An exposed nonpolar surface poses a packing problem: a binder must displace water from it without crowding its own side chains or burying unpaired polar groups. On Ycf3, a photosystem I assembly protein from Nostoc punctiforme, the site was a largely hydrophobic stretch of helices bordered by charged residues. All structures and outcomes here were computed, and binding was never measured.

Target sequence: MPRTQKNDNFVDKSFTVMADIILKILPTNKKAKEAFVYYRDGMSAQAEGEYAEALEYYEEALTLEEDTNDRGYILYNMGLIYASNGDHNKALELYHQAIELNPRLPQALNNIAVIYHYQGEKEKEAGDNEAGEALFDQAADYWIRAIRMAPNNYIEAQNWLKTTGRSQIDVFF

Starting minibinder, the first working design: PPERFTPFSIFRRASRLADIIARIAETRRDPDDVRRAFLETDEGREYFSPETDPLVRRVLQLFLEALIPLLLEDEDDQ

Here is the predicted structure of the unmutated complex.
Amino acid sequence: MPRTQKNDNFVDKSFTVMADIILKILPTNKKAKEAFVYYRDGMSAQAEGEYAEALEYYEEALTLEEDTNDRGYILYNMGLIYASNGDHNKALELYHQAIELNPRLPQALNNIAVIYHYQGEKEKEAGDNEAGEALFDQAADYWIRAIRMAPNNYIEAQNWLKTTGRSQIDVFF
Amino acid sequence: PPERFTPFSIFRRASRLADIIARIAETRRDPDDVRRAFLETDEGREYFSPETDPLVRRVLQLFLEALIPLLLEDEDDQ
């Protein structure tokens, strides 16, 4: 008996069951449960490309969420939205806030590095090689930190660090 | 491997679990067989390893036990 649509329908139904179990089991008060609901709705809106709606949900989650690690994830997701809109300064602000609250977010560290690297390239193209190299040094610092947390990831960044002489094992003495 | 959980990380793991058991159930109809087959996957070994946070293990166990009957439910409702 073939199940042509059952797996897709099952996955859709499972999201409801999953949210219910998470909300029942988390050792959290009513306020924290409400924060999770906004967070879930923000992620859903973001996945659909409804960025203004996603940001509204994330702002509500932030007003309610008290756990610093979870606040860090919310801020990180907001940073992704601004980065995808090309507002790199706002994205950086949010990524920095995210890692202050949750220092174990290598994805945020990587995205900070990507923005600094991009800005460094733009400064060099504009003729300011010194500013460009300083931004590359900042990018390198954040990539080294992300790689330290996830050494099997970020292979392109690892290669860039080696070819530019910025490897974390290179302390010239 | 994460030592802490977040609602986001738990939700992602649960979604992955749901996808995997749905694929297993394409060829297996016995609830115990589906559960056993999942536990033998890389994800099953990781999610239910002794190093996994006890709360995360509990949530994923409850999810596994709730969804297998739902998945294997025939068109045949009572």

## Step 1: F11→I

With F11→I, predicted affinity was lower. In binder helix 1, the phenylalanine had rested against target F15, M18 and I22, whereas the variant could not be placed reliably. Isoleucine probably lacked the reach to cover that patch, and F11 stayed.

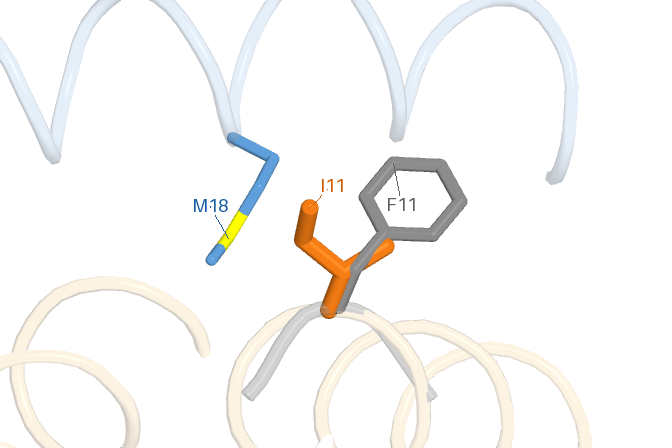
F11→I near target M18, with the old binder laid onto the new pose, the old side chain gray, the new one orange and the target residue blue. Dashes in these pictures mark polar contacts in a single prediction; some don't hold up in repeat predictions, and the text doesn't count them.

## Step 2: L71→V

L71→V was predicted to stabilize the complex and entered the working design. Both side chains met target F10 from binder helix 4, so the contacts did not explain the gain.

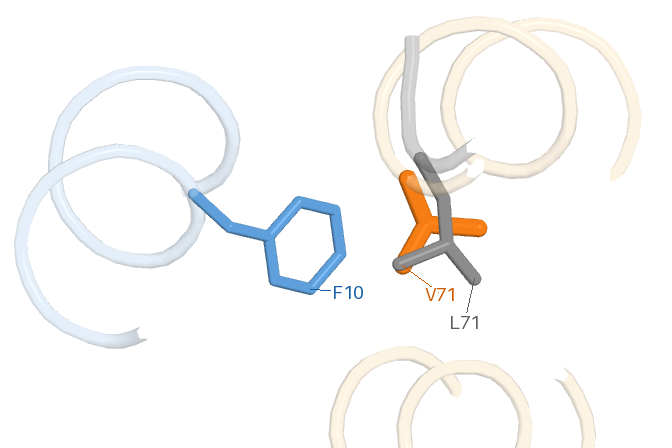
L71→V beside target F10, with the old binder overlaid on the new pose.

## Step 3: F8→D

F8→D gave much lower predicted affinity and was dropped. The helix 1 ring had sat among target A35, F36, Y39, E65, D70 and I74; with aspartate, no dependable binding arrangement emerged. Burying a carboxylate is costly, and the acidic neighbors probably added repulsion.

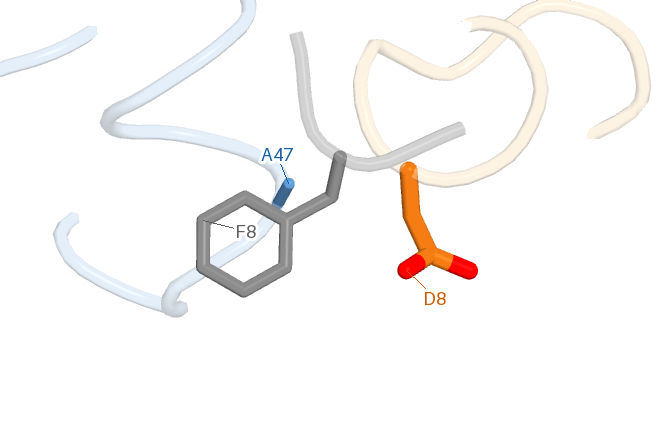
F8→D with target A47, the old binder superimposed on the new pose.

## Step 4: E75→R

Predicted affinity was essentially unchanged by E75→R, so E75 remained. This binder loop residue had formed a salt bridge with target K6, while arginine found no lasting partner. A new hydrogen bond from binder D74 to target N7 may have compensated, or the bridge may have contributed little.

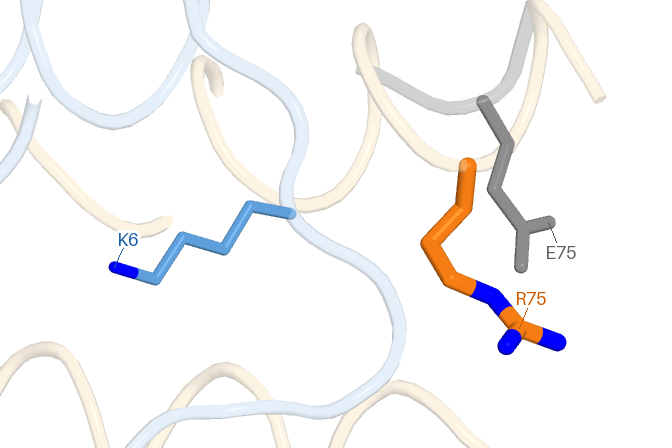
E75→R and target K6.

## Step 5: L70→Y and Q78→T

Together, L70→Y and Q78→T were predicted to destabilize the complex greatly, and neither was kept. Binder L70, in helix 4, had lain against target F10 and K13, while the terminal Q78 had no persistent contact. The variant's placement was uncertain, and this pair alone could not apportion the loss.

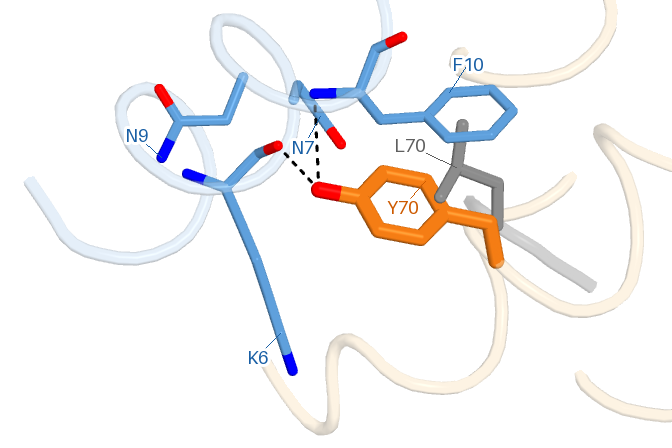
L70→Y with target K6, N7, N9 and F10, the old binder overlaid on the new pose.

## Step 6: L70→Y

On its own, L70→Y also left predicted affinity far lower, so the loss did not require T78. Leucine's packing against target F10 and K13 again gave way to an unreliable placement. The larger tyrosine may not have fitted helix 4 as it then sat, and the working design stood.

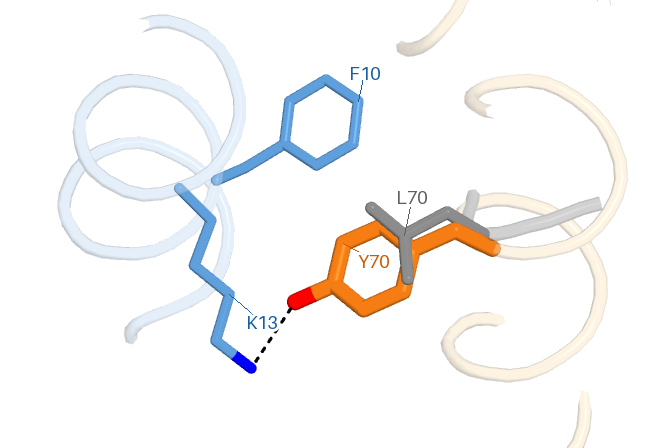
L70→Y with target F10 and K13, the old binder laid onto the new pose.

## Step 7: F63→N and L70→Y

Combining F63→N with L70→Y gave slightly higher predicted affinity, and both were carried forward. In helix 4, binder F63 had covered target M18, I21 and I22; asparagine retained only M18. Binder Y70 now lay on target F10 and V17.

Comparison with step 6 showed that N63 made the tyrosine tolerable, perhaps because removing one bulky ring let the helix settle with the other. A change's effect can depend on the rest of the sequence.

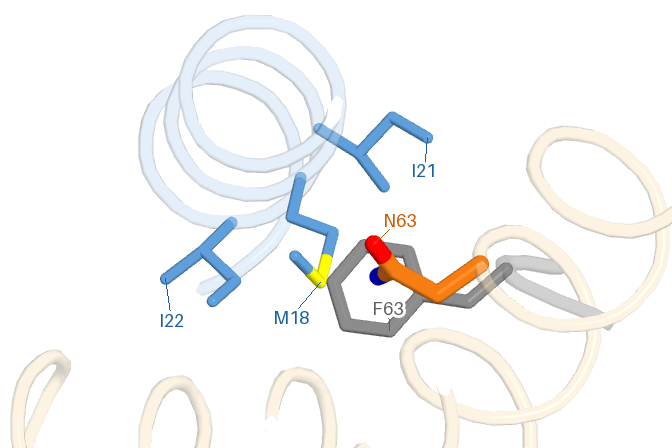
F63→N beside target M18, I21 and I22.

## Step 8: L67→N

L67→N was predicted to destabilize the complex and was set aside. Leucine had packed from helix 4 against target S14 and M18, which asparagine only grazed. A polar amide was probably a poor partner for the methionine.

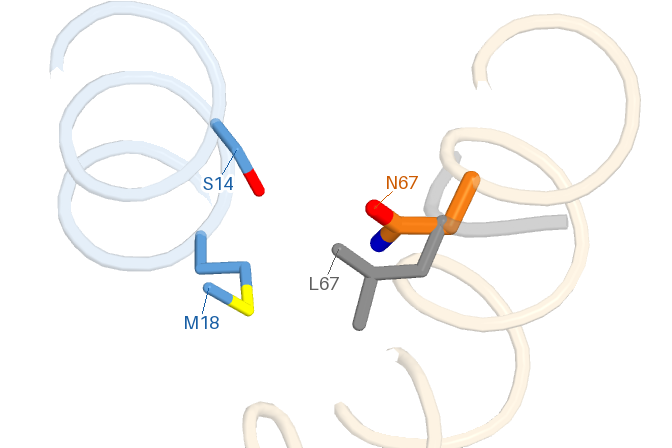
L67→N near target S14 and M18.

## Step 9: F8→I

Predicted affinity was much higher with F8→I, which joined the working design. Isoleucine preserved the contacts with target F36, Y39, D70 and I74, and exchanged E65 for Y73. Nearby, binder T6 gained target D70, and binder F11 gained target R40. A nonpolar side chain less bulky than the ring may have let helix 1 seat better.

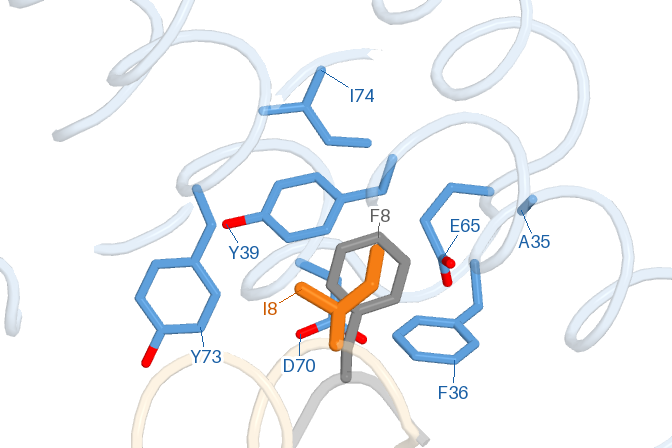
F8→I among target F36, Y39, E65, D70, Y73 and I74.

## Step 10: L67→M

L67→M made no appreciable difference to predicted affinity, and leucine stayed. Methionine held target S14 and M18 and added V17, which binder Y70 lost. Read alongside step 8, this suggested that nonpolar character mattered more here than exact shape.

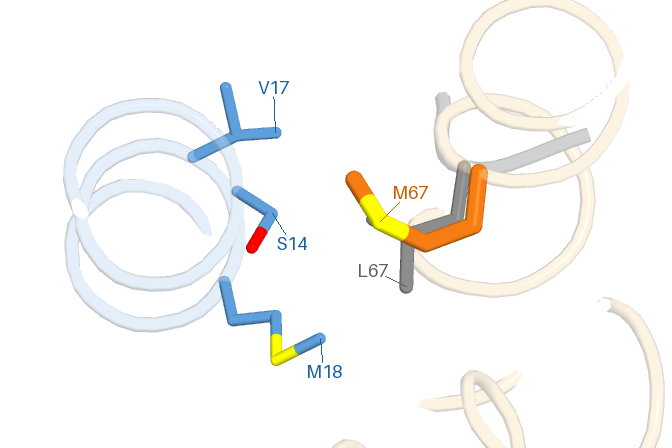
L67→M with target S14, V17 and M18.

## Step 11: I8→N and L62→V

The pair I8→N and L62→V was predicted to destabilize the complex severely and was rejected. Asparagine hydrogen-bonded to target E65 but gave up target F36, Y73 and I74. In helix 4, valine kept leucine's contact with target I21 and added I25. Lost nonpolar packing at position 8 was the likelier cause, although neither change was tested alone.

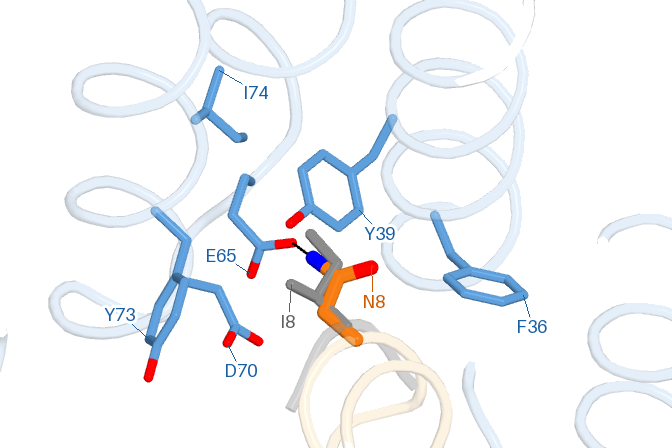
I8→N among target F36, Y39, E65, D70, Y73 and I74.

## Step 12: D42→Y and V71→L

After D42→Y and V71→L, predicted affinity stayed about level, and neither was adopted. Tyrosine in binder helix 3 firmed up a marginal contact with target N152, as leucine did with target F10. More contact brought no evident benefit, though opposing effects could have cancelled, given the preference for valine in step 2.

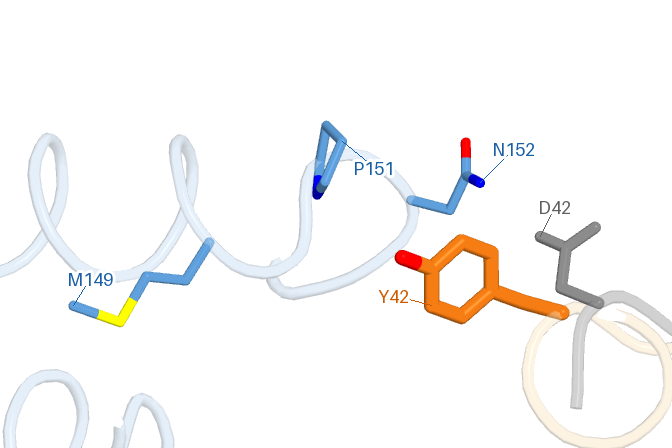
D42→Y near target M149, P151 and N152.

## Step 13: S9→I

S9→I was predicted to be roughly neutral, so serine remained. It had only brushed target D70 and Y73 from helix 1, whereas isoleucine packed against Y73. Binder Y70 meanwhile lost target F10, possibly offsetting any gain.

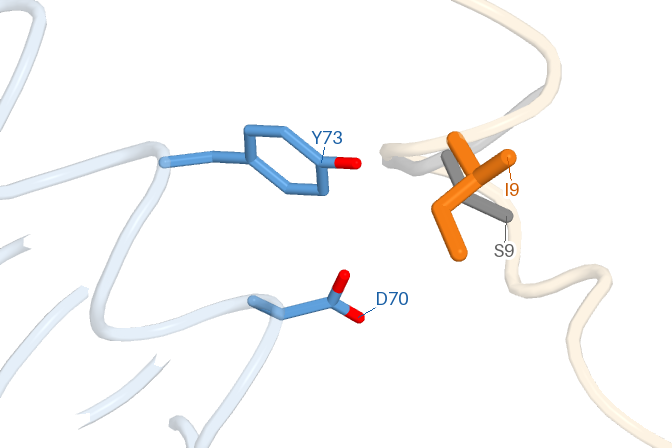
S9→I beside target D70 and Y73.

## Step 14: I8→M and D19→Q

I8→M with D19→Q left predicted affinity much the same, and the working design was retained. Methionine occupied isoleucine's pocket, adding target A35 and E65 while losing Y73. Binder position 19, also in helix 1, had no stable target contact in either form. The pocket appeared to accept another nonpolar side chain without a ring.

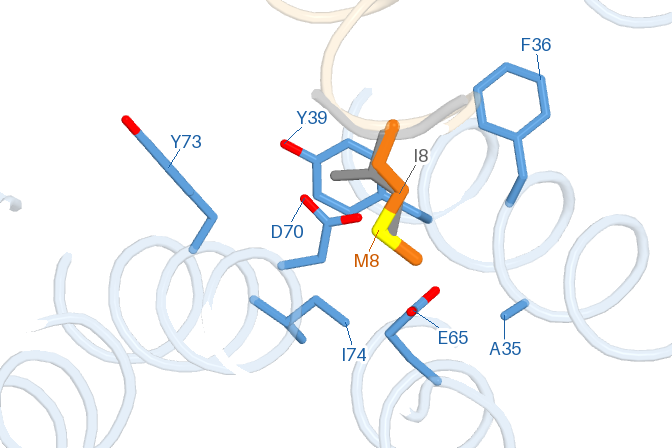
I8→M among target A35, F36, Y39, E65, D70, Y73 and I74.

## Step 15: P7→Y

Much lower predicted affinity followed P7→Y, which was discarded. Proline, at the start of helix 1, had nestled against target I22, L26, T28 and F36. Tyrosine lost T28 but reached target L23, A32 and K33 and hydrogen-bonded to the backbone of P27. These contacts did not explain the loss; proline's compact, rigid ring may have helped position the helix.

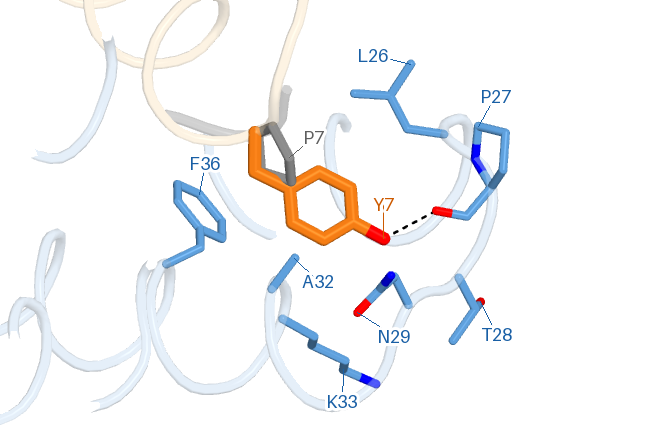
P7→Y near target L26, P27, T28, A32, K33 and F36.

## Step 16: A22→E and N63→I

A22→E and N63→I were together predicted to stabilize the complex, and both were kept. Glutamate reached from helix 1 to target F10, where alanine had made no steady contact. Isoleucine held target M18 and recovered target I21 and I22, plausibly restoring nonpolar packing without phenylalanine's bulk. The gain could not be assigned to either change alone.

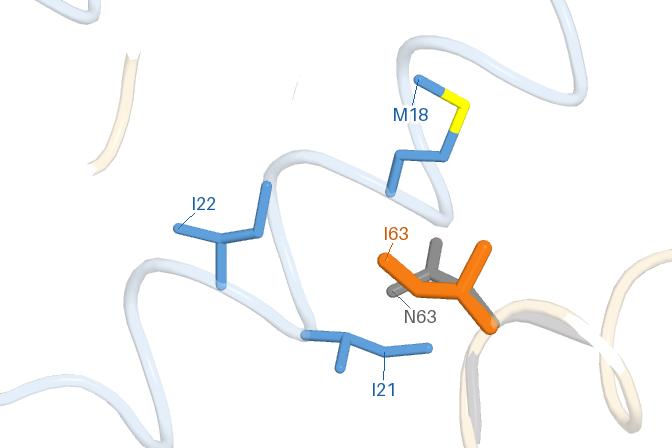
N63→I beside target M18, I21 and I22.

## What this target wanted from a binder

The best design came from step 16. It carried F8→I, A22→E, F63→I, L70→Y and L71→V relative to the start, and its predicted affinity was far higher, with a confidently modelled interface.

Final sequence: PPERFTPISIFRRASRLADIIERIAETRRDPDDVRRAFLETDEGREYFSPETDPLVRRVLQLILEALIPYVLEDEDDQ

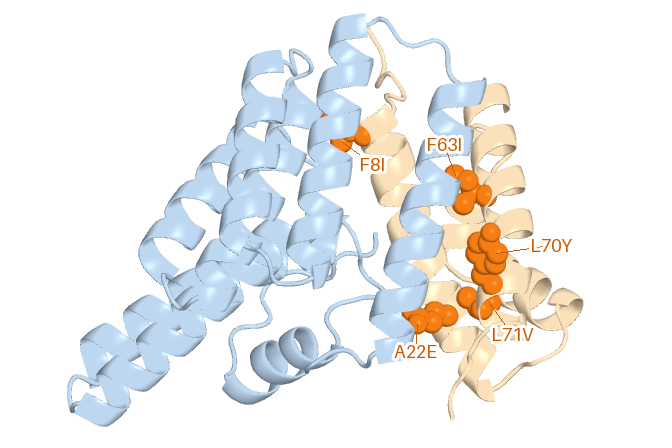
The final complex, with the target pale blue, the binder pale orange and side chains differing from the start as orange spheres.

In binder helix 1, the predictions favored compact P7 against target L26 and F36, and the broad ring of F11 across target F15, M18 and I22. Position 8 did best with isoleucine against target F36, Y39 and I74, with methionine an apparent alternative.

In helix 4, they favored aliphatic side chains along target V17, M18, I21 and I22: isoleucine at 63, tested only alongside binder E22, and leucine or methionine at 67. Binder Y70 and V71 covered target F10, but the tyrosine was tolerated only once binder F63 had been replaced.

The predictions argued against charged or polar residues at binder position 8, asparagine at 67, tyrosine at 7, isoleucine at 11, and pairing F63 with Y70. Extra contacts at the margins brought little predicted benefit compared with well-sized nonpolar side chains in the core of the interface.